# Editing a minibinder against the UPF0301 protein NFA_55110

The target is NFA_55110, a UPF0301 protein from Nocardia farcinica. Its site comprises a helical stretch near the C terminus, the loop that follows, and neighboring polar and charged residues. Every structure and binding outcome here comes from prediction, and none has been measured.

Target sequence: MARADDPDERKTQGGHGDRRRREFRGGEQVVRAGTLLLAATDLTEPTFRRSVVYIMEHNDSGSLGVVINRPSETSLADVLPRWSALAADPGTLYFGGPVKRDAALCLGTLKVGASTAGVPGLRRIDGRVVLVDLAADPERIAPLVEGIRVFAGYAGWTFGQLEGELDNEDWIVLSALPTDPISAARPDLWADVLRRQPLPMSLLATHPIEVERN

Starting binder, 63 residues: MILNIEDLKYILENKEEVLELLKDRDLDEVKESFKEIFSDLEDEKIKEALIKFFEELLEMRKQ

Predicted complex (target, then binder):
Amino acid sequence: MARADDPDERKTQGGHGDRRRREFRGGEQVVRAGTLLLAATDLTEPTFRRSVVYIMEHNDSGSLGVVINRPSETSLADVLPRWSALAADPGTLYFGGPVKRDAALCLGTLKVGASTAGVPGLRRIDGRVVLVDLAADPERIAPLVEGIRVFAGYAGWTFGQLEGELDNEDWIVLSALPTDPISAARPDLWADVLRRQPLPMSLLATHPIEVERN
Amino acid sequence: MILNIEDLKYILENKEEVLELLKDRDLDEVKESFKEIFSDLEDEKIKEALIKFFEELLEMRKQ
Repeated sequence: MARADDPDERKTQGGHGDRRRREFRGGEQVVRAGTLLLAATDLTEPTFRRSVVYIMEHNDSGSLGVVINRPSETSLADVLPRWSALAADPGTLYFGGPVKRDAALCLGTLKVGASTAGVPGLRRIDGRVVLVDLAADPERIAPLVEGIRVFAGYAGWTFGQLEGELDNEDWIVLSALPTDPISAARPDLWADVLRRQPLPMSLLATHPIEVERN
Repeated sequence: MILNIEDLKYILENKEEVLELLKDRDLDEVKESFKEIFSDLEDEKIKEALIKFFEELLEMRKQ
């Protein structure tokens, strides 16, 4: 029976008008490409504790992201010498997550006003953030980007899984700055992201990196 | 709510760091954010402790 011509006749929508019931910590109403997930302070599982995850894709099949704040000791020049000149400081390979750790994902931040027209190997994720195809020609990409970051592995969620973790308040949901994926922030991008938020969220930035490390 | 109970306990245990973070913030913004915390907070012991901390903050900012 067709009732599509009466979208707001339901008084039920009137009874569900309390926007105080936010879907996510951090004030975001949706997860999308360009969303940051910051591990909540009580998420202690070693893989994701104090992690900052950049969401690359969120759809009906699930979500794909990379942990952006876990540098390795491996110099990018040692494993991808053709790309090392484009790497943002510190110029190392990063651990992007537990899935397919032998696979590489490369994110870049386009310069303001850069055009990707006619340049193969770039796919926009959100605004100035692009996925870079490592089979492409670095010399053609170098003039377009402020820098790149290469991640070994990624984080993945099946449909419903991330929503369950969000309902459990495992993640603080925030918007990314265009340069977050290539951030050189040390020692603590997690705290830096929180420190830039409005109060009271920024109060979380006082939480220490290592509770047991005294 | 934006800050859960464990977050608020941590704030109360780390007052010096919180005061340092807040010292350069606009006072009206600080007042408004604490008002938001108090309106959402059901735990009366934590709320009382936070009110006392907030009063200490306001005294320090009055010079």

In the starting model, binder L3, I11, L22, V30 and I37 cover a hydrophobic patch formed by target L199, P200, L203 and L204. Binder Y10 lies against target H207 and P208, and binder D7 meets target R25 and T41. Each variant is made from the best design so far, called the current lead, and compared with it.

## Variant 1: M1->Q, D7->H, Y10->I

Together, M1->Q, D7->H and Y10->I are predicted to be neutral. In binder helix 1, H7 gives up the aspartate's salt bridge to target R25, but still hydrogen bonds to target T41 and now touches target F24. Binder I10 covers the same residues as the tyrosine, while Q1 pairs its backbone with that of target E23 and F24. These exchanges may balance, and the starting design remains the current lead.

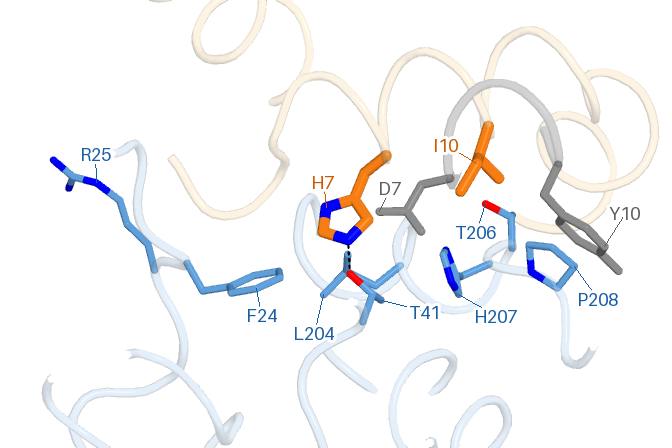
D7->H and Y10->I near target R25, T41, H207 and P208, with old side chains gray, new ones orange and target residues blue. In every panel, a dashed line is a polar contact in that particular model; only those that persist from model to model count as bonds in the text.

## Variant 2: I2->G, S33->G

The calculation favors I2->G with S33->G. In the binder's N-terminal loop, position 2 trades packing against target M201 for a backbone hydrogen bond to target R25. In helix 3, position 33 loses most of its contact with target L199 and P200. Glycine's flexibility may help the terminus settle, although the two effects cannot be separated. Both edits are carried forward.

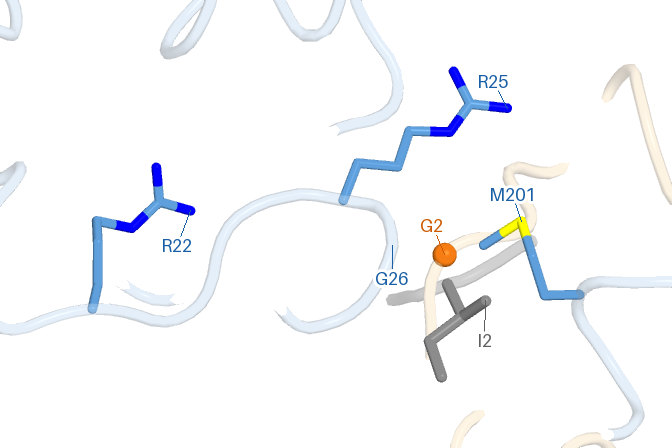
I2->G beside target R22, R25, G26 and M201.

## Variant 3: M1->F, Y10->H, V18->F, L22->I

Combining M1->F, Y10->H, V18->F and L22->I gives a large predicted loss. All four original residues touch the target, with binder V18 and L22 seating helix 2 against target T206, L199 and L203. Different shapes there could disturb the fit, but the variant cannot be placed reliably, so the cause is unknown. The current lead stays.

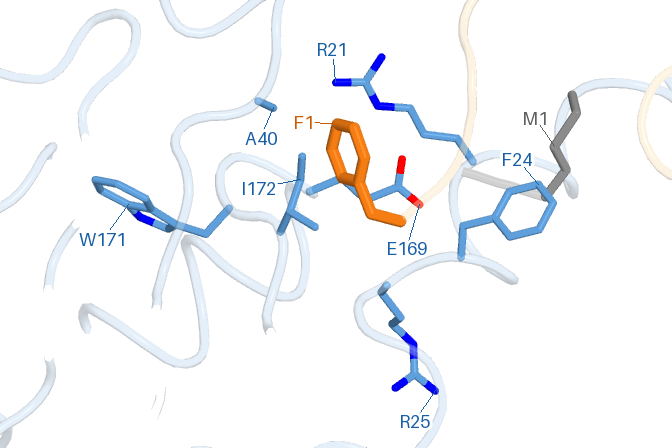
M1->F near target F24, R25 and W171, with the old binder laid onto the new pose.

## Variant 4: E29->I, G33->D

With E29->I and G33->D, the design is predicted to bind worse. Binder E29 rests against target L199 in the current lead, whereas neither new helix 3 residue holds a stable contact. The binder shifts, and its D7 loses the salt bridge to target R25. A carboxylate at position 33 may be poorly suited to the nonpolar surface nearby. Neither edit is kept.

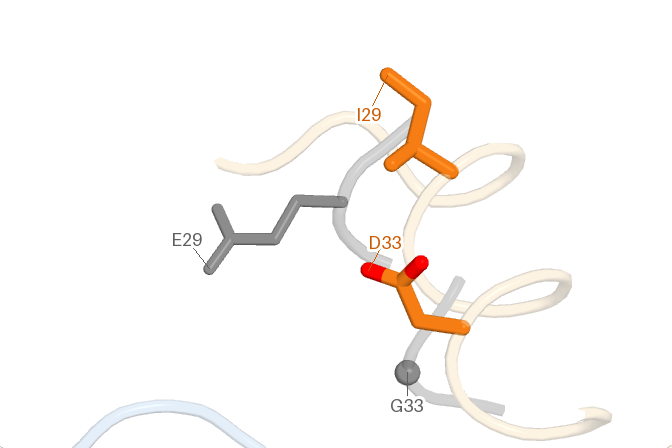
E29->I and G33->D, with the old binder laid onto the new pose and no target residue close enough to draw.

## Variant 5: Y10->H, I37->V

Y10->H and I37->V leave the modelled interaction about as strong as before. Binder H10 retains contact with target H207 but not P208, and the shorter V37 in helix 3 still reaches target P200. Both positions appear to tolerate some trimming. The current lead is unchanged.

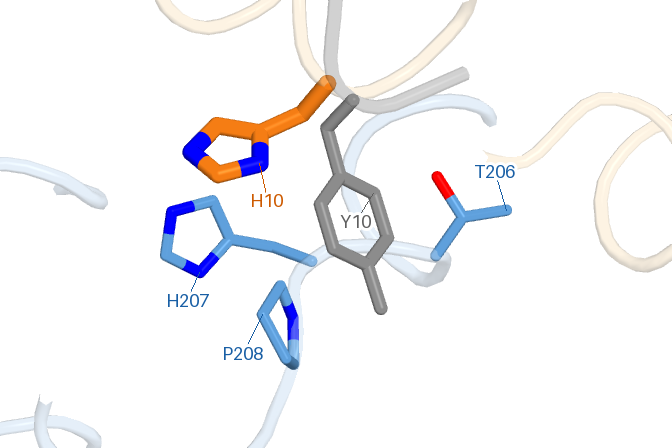
Y10->H beside target T206, H207 and P208.

## Variant 6: L3->V, E17->T, V18->L, L21->Q

The set L3->V, E17->T, V18->L and L21->Q is strongly disfavored by the calculation. In the current lead, binder L3 nestles among target P200, M201, L203 and L204, while the other three positions touch target T206 from helix 2. Shortening one leucine and making another polar plausibly reduces hydrophobic burial, but there is no dependable pose to confirm this. The edits are dropped.

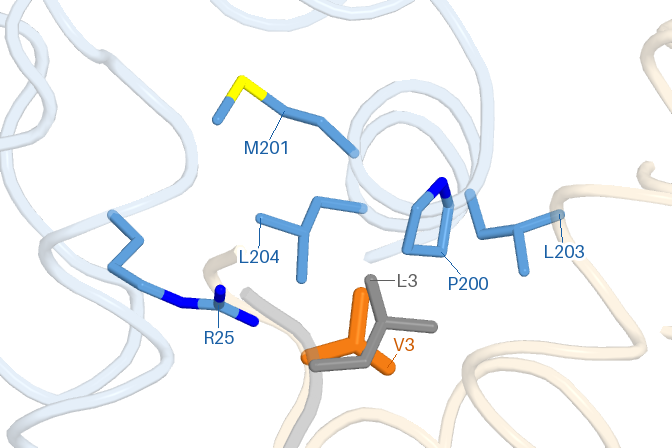
L3->V among target P200, M201, L203 and L204.

## Variant 7: R25->S, G33->I

R25->S with G33->I is predicted to be deleterious. Binder R25 reaches from a loop to hydrogen bond with target S202 and the backbone of target R195 and Q197. Serine has much less reach, and the binder adopts a different pose, with S25 bonding to target T206 and I33 only grazing target L203 and T206. Either edit could drive the move, and neither is retained.

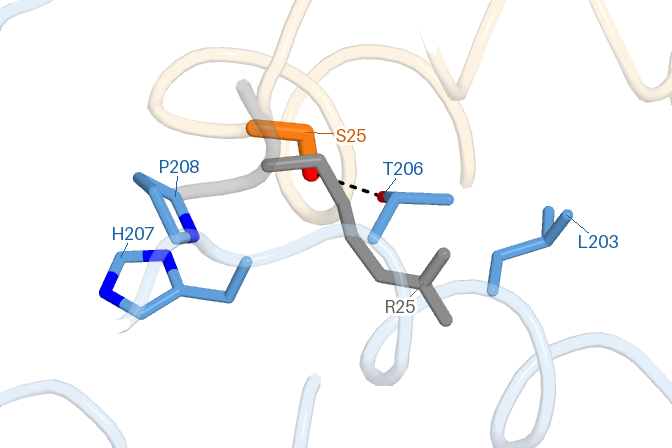
R25->S near target L203, T206 and H207, with the old binder laid onto the new pose.

## Variant 8: G2->I, Y10->W

G2->I and Y10->W bring no clear predicted change. The larger ring of binder W10 keeps the tyrosine's packing, reaches target E212, and hydrogen bonds to target T206 and H207. Binder I2 returns to target M201 at the expense of the backbone bond to target R25. The reversion may offset a benefit from tryptophan, or both may matter little. The current lead stands.

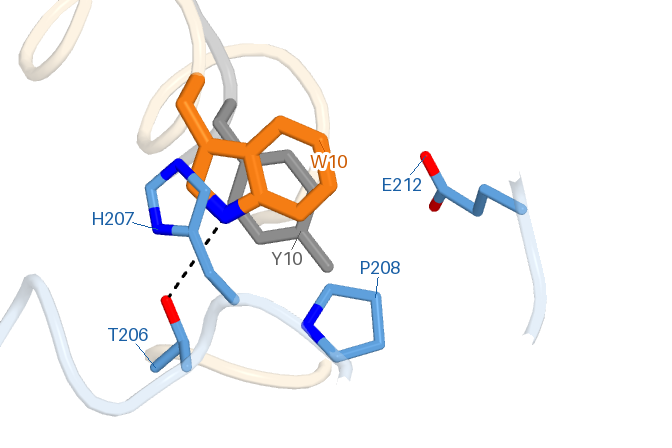
Y10->W beside target T206, H207, P208 and E212.

## Variant 9: Y10->H, R25->S

The modelled interaction gets weaker with Y10->H and R25->S. Binder H10 hydrogen bonds to target T206, but S25 replaces none of the arginine's hydrogen bonds or its packing against target L199. Since H10 is tolerated in variant 5 and S25 also appears in the disfavored variant 7, losing the arginine is the likelier cause. Both edits are discarded.

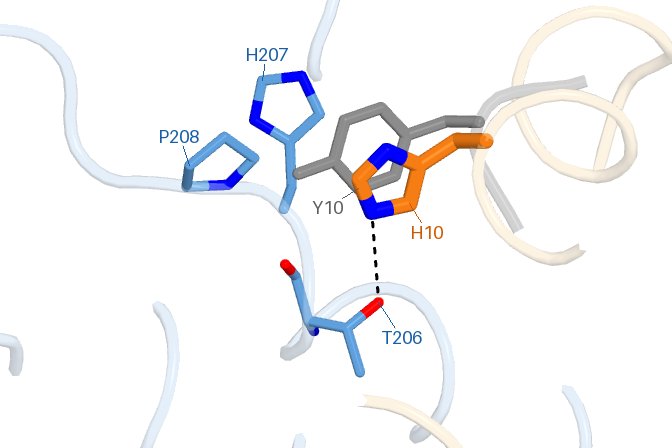
Y10->H with target T206, H207 and P208.

## Variant 10: N4->K, L21->F, E44->K

N4->K, L21->F and E44->K produce a large predicted gain. Where binder N4 only brushes the target, K4 forms a salt bridge with target D42 and a hydrogen bond to the backbone of target E169. A long, positive side chain suits this acidic corner.

In helix 2, binder L21 touches only target T206, whereas the broad ring of F21 spreads across target R195, S202, L203, A205 and T206. Binder K44, in helix 4, has no stable target contact. K4 and F21 are therefore the probable contributors, in unknown shares. All three edits enter the current lead.

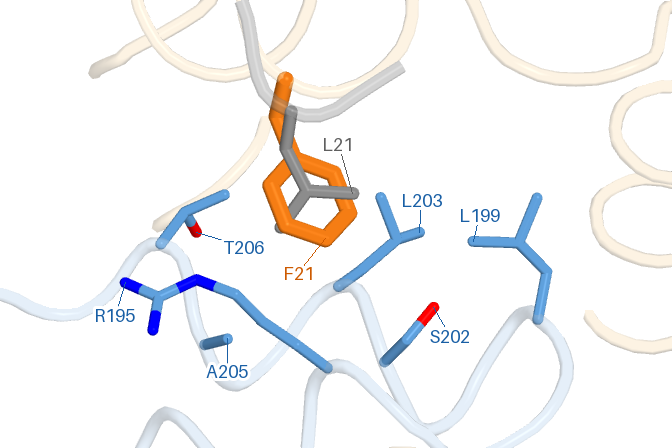
L21->F against target R195, S202, L203, A205 and T206.

## Variant 11: K4->N, I11->Y

The variant carrying K4->N and I11->Y is predicted to bind far worse. Binder N4 offers target D42 a hydrogen bond in place of the salt bridge. Binder Y11 still meets target L203 and adds bonds to the backbone of target L203 and L204, but the pose shifts and binder Y10 loses target T206. Lost charge and excess bulk may both contribute. The current lead is retained.

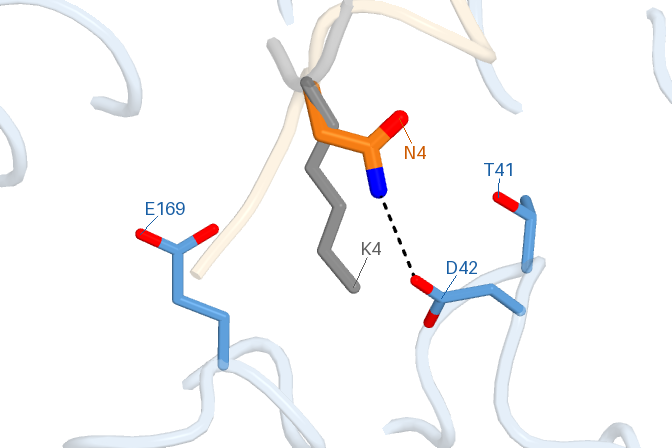
K4->N near target T41, D42 and E169, with the old binder laid onto the new pose.

## Variant 12: K4->N, I5->E, S39->A, K62->A

The calculation disfavors K4->N, I5->E, S39->A and K62->A as a group. Binder N4 hydrogen bonds to target E169 but cannot form the ion pair with target D42, and binder D7 loses its hold on target T41. The other edited positions make no lasting target contact before or after, which points toward the missing K4. Nothing is carried forward.

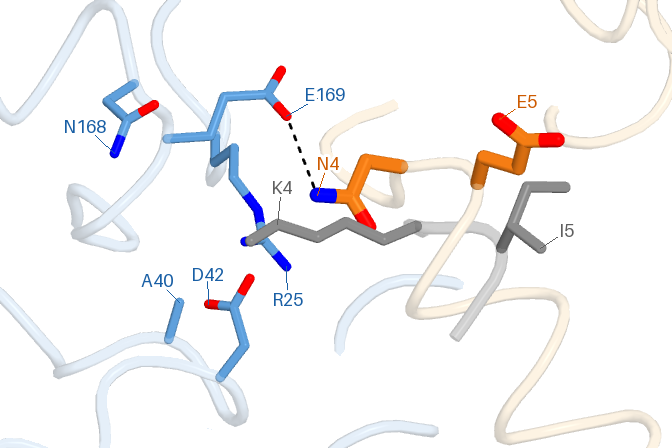
K4->N and I5->E near target R25, D42 and E169.

## Variant 13: E6->H, S39->A, E48->Q

E6->H, S39->A and E48->Q are predicted to be neutral overall. Binder E6 places a negative charge near target D42, whereas H6 packs against that aspartate and hydrogen bonds to target T41. The other two edits lie outside the interface. The contacts do not explain why relieving the apparent repulsion brings no benefit, and the current lead stays.

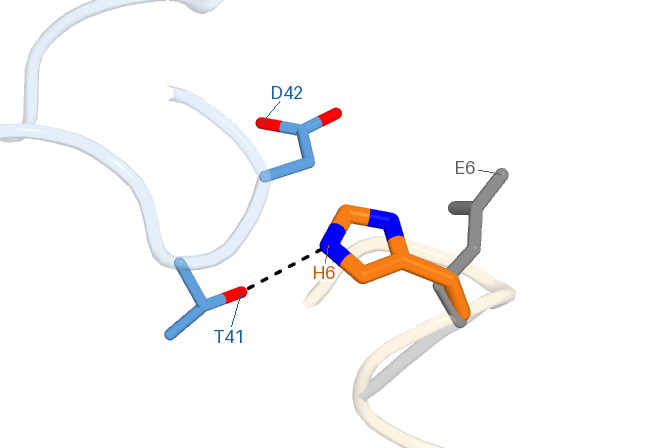
E6->H beside target T41 and D42.

## Variant 14: K4->N, E6->H

Pairing K4->N with E6->H gives a predicted loss. Binder H6 again touches target D42, while N4 exchanges the salt bridge for hydrogen bonds to target R25 and E169. Because H6 is tolerated in variant 13, this suggests that neutral hydrogen bonds cannot stand in for the lysine's charge and reach. The pair is not kept.

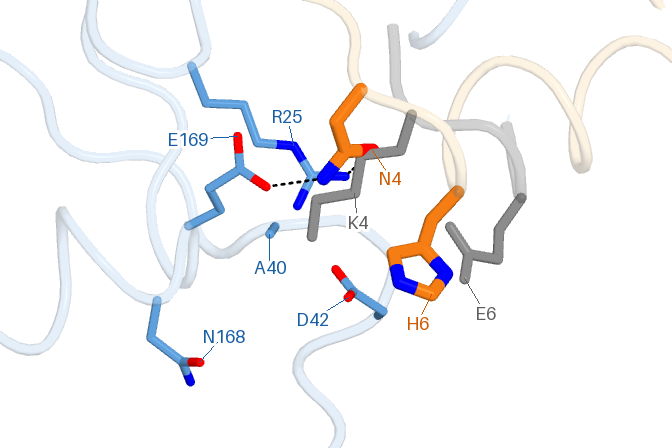
K4->N and E6->H near target R25, D42 and E169.

## Variant 15: E6->H, K9->E, K52->E

Predicted binding is essentially unchanged by E6->H, K9->E and K52->E. Histidine once more replaces the like-charge approach to target D42 with packing and a bond to target T41. Neither charge reversal, in binder helices 1 and 4, involves a steady target contact, which may explain the tolerance. The current lead remains.

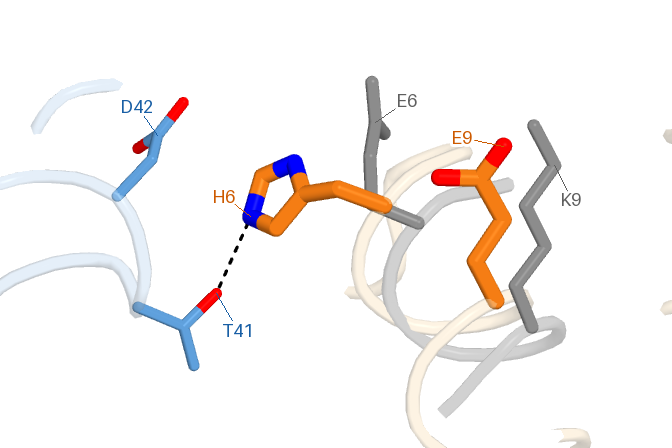
E6->H and K9->E with target T41 and D42.

## Variant 16: M1->S, E6->H, I11->L, K35->E

The modelled interaction gets stronger with M1->S, E6->H, I11->L and K35->E. Binder H6 removes the negative charge beside target D42, and binder K4 now packs against that aspartate too. Binder L11 meets target L203 as the isoleucine does, S1 only skims the surface, and E35 has no stable target partner. E6->H also occurs in two neutral variants, so another edit or the combination probably matters, but the contacts do not reveal which. All four edits are carried forward.

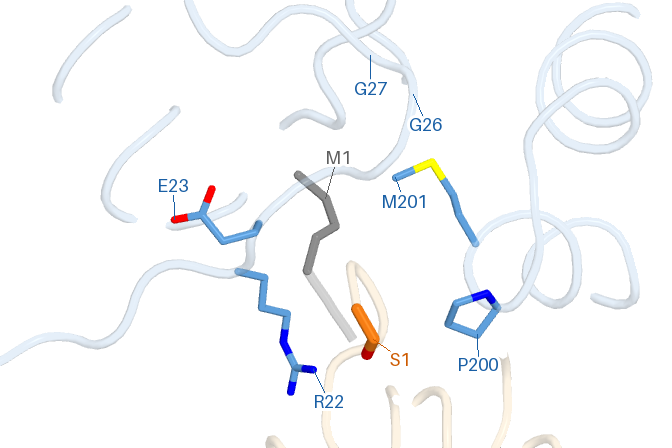
M1->S near target R22, P200 and M201.

## Variant 17: D24->G, S39->A, F54->Y

The calculation is indifferent to D24->G, S39->A and F54->Y. These binder positions, in a loop, helix 3 and helix 4 respectively, do not engage the target in either form. The current lead is unchanged.

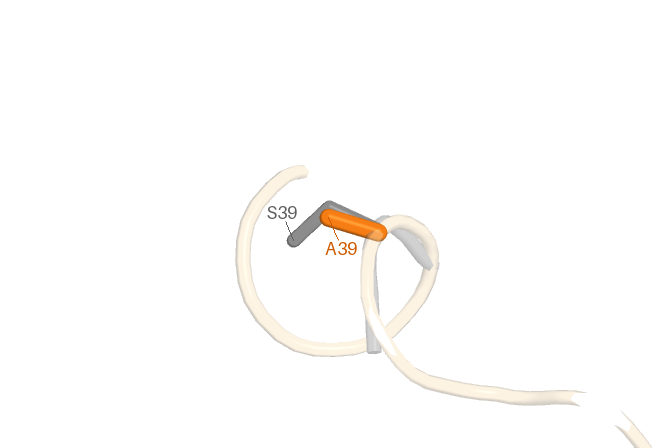
S39->A, with no target residue close enough to draw.

## Variant 18: K4->H, L11->W, F21->S, V30->I

K4->H, L11->W, F21->S and V30->I are predicted to be strongly deleterious together. They remove the lysine paired with target D42 and the ring covering the target helix, and alter the side chains facing target L203 and L199. No trustworthy pose emerges, so the loss cannot be apportioned. None is kept.

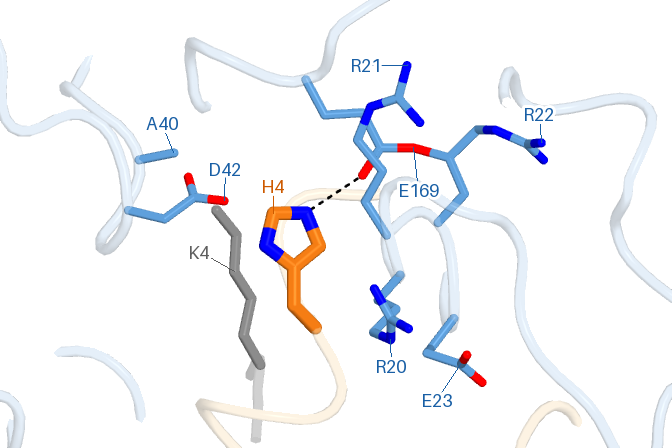
K4->H near target R22, D42 and E169.

## Variant 19: G2->I, K4->N, F21->L, E42->K

A large predicted loss follows G2->I, K4->N, F21->L and E42->K. Binder N4 scarcely reaches target D42, and L21 keeps only target T206 from the phenylalanine's footprint. Binder I2 gains contacts with target R25, G26 and M201, while binder K42 has no steady partner. The result mirrors variant 10 and supports the importance of K4 and F21 as a pair. The current lead stays.

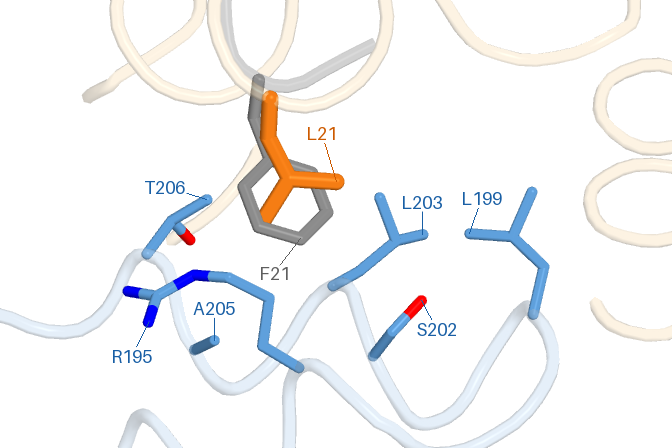
F21->L against target R195, S202, L203, A205 and T206.

## The final design

Variant 16 is the overall best and is predicted to bind far better than the start, with a confidently modelled interface. It carries M1->S, I2->G, N4->K, E6->H, I11->L, L21->F, S33->G, K35->E and E44->K.

Final sequence: SGLKIHDLKYLLENKEEVLEFLKDRDLDEVKEGFEEIFSDLEDKKIKEALIKFFEELLEMRKQ

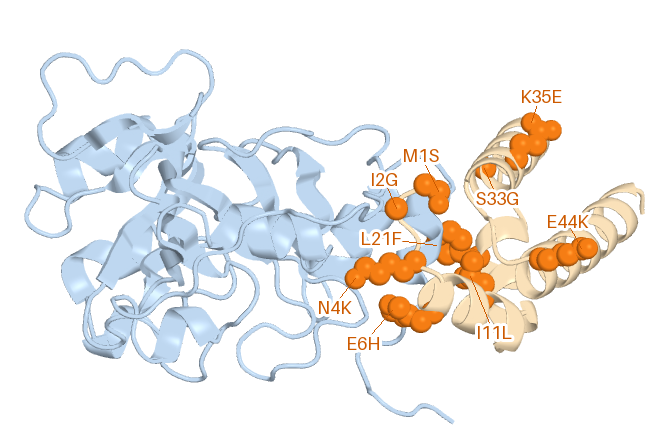
The final complex, with the target pale blue, the binder pale orange and side chains that differ from the start as orange spheres.

## What this target wants from a binder

The predictions favor a hydrophobic center with well-matched polar edges. Aliphatic side chains at binder positions 3, 11, 22, 30 and 37 cover target L199, P200, L203 and L204. The best-supported additions are an aromatic ring at binder position 21, lying across the target helix, and a lysine at position 4, reaching target D42 and E169.

Around the rim, binder D7 hydrogen bonds to target T41 and H207, binder H6 rests against target D42, and binder E36 pairs with target R25. Binder position 10 accepts several side chains against target H207, and many positions outside the interface appear permissive.

The calculations disfavor every variant that replaces binder K4 or F21. They also disfavor both with serine in place of binder R25, although that arginine is not among the final design's main contacts. Large aromatics at binder position 11 and aspartate or isoleucine at position 33 also look best avoided, with the caution that each appears only alongside other edits.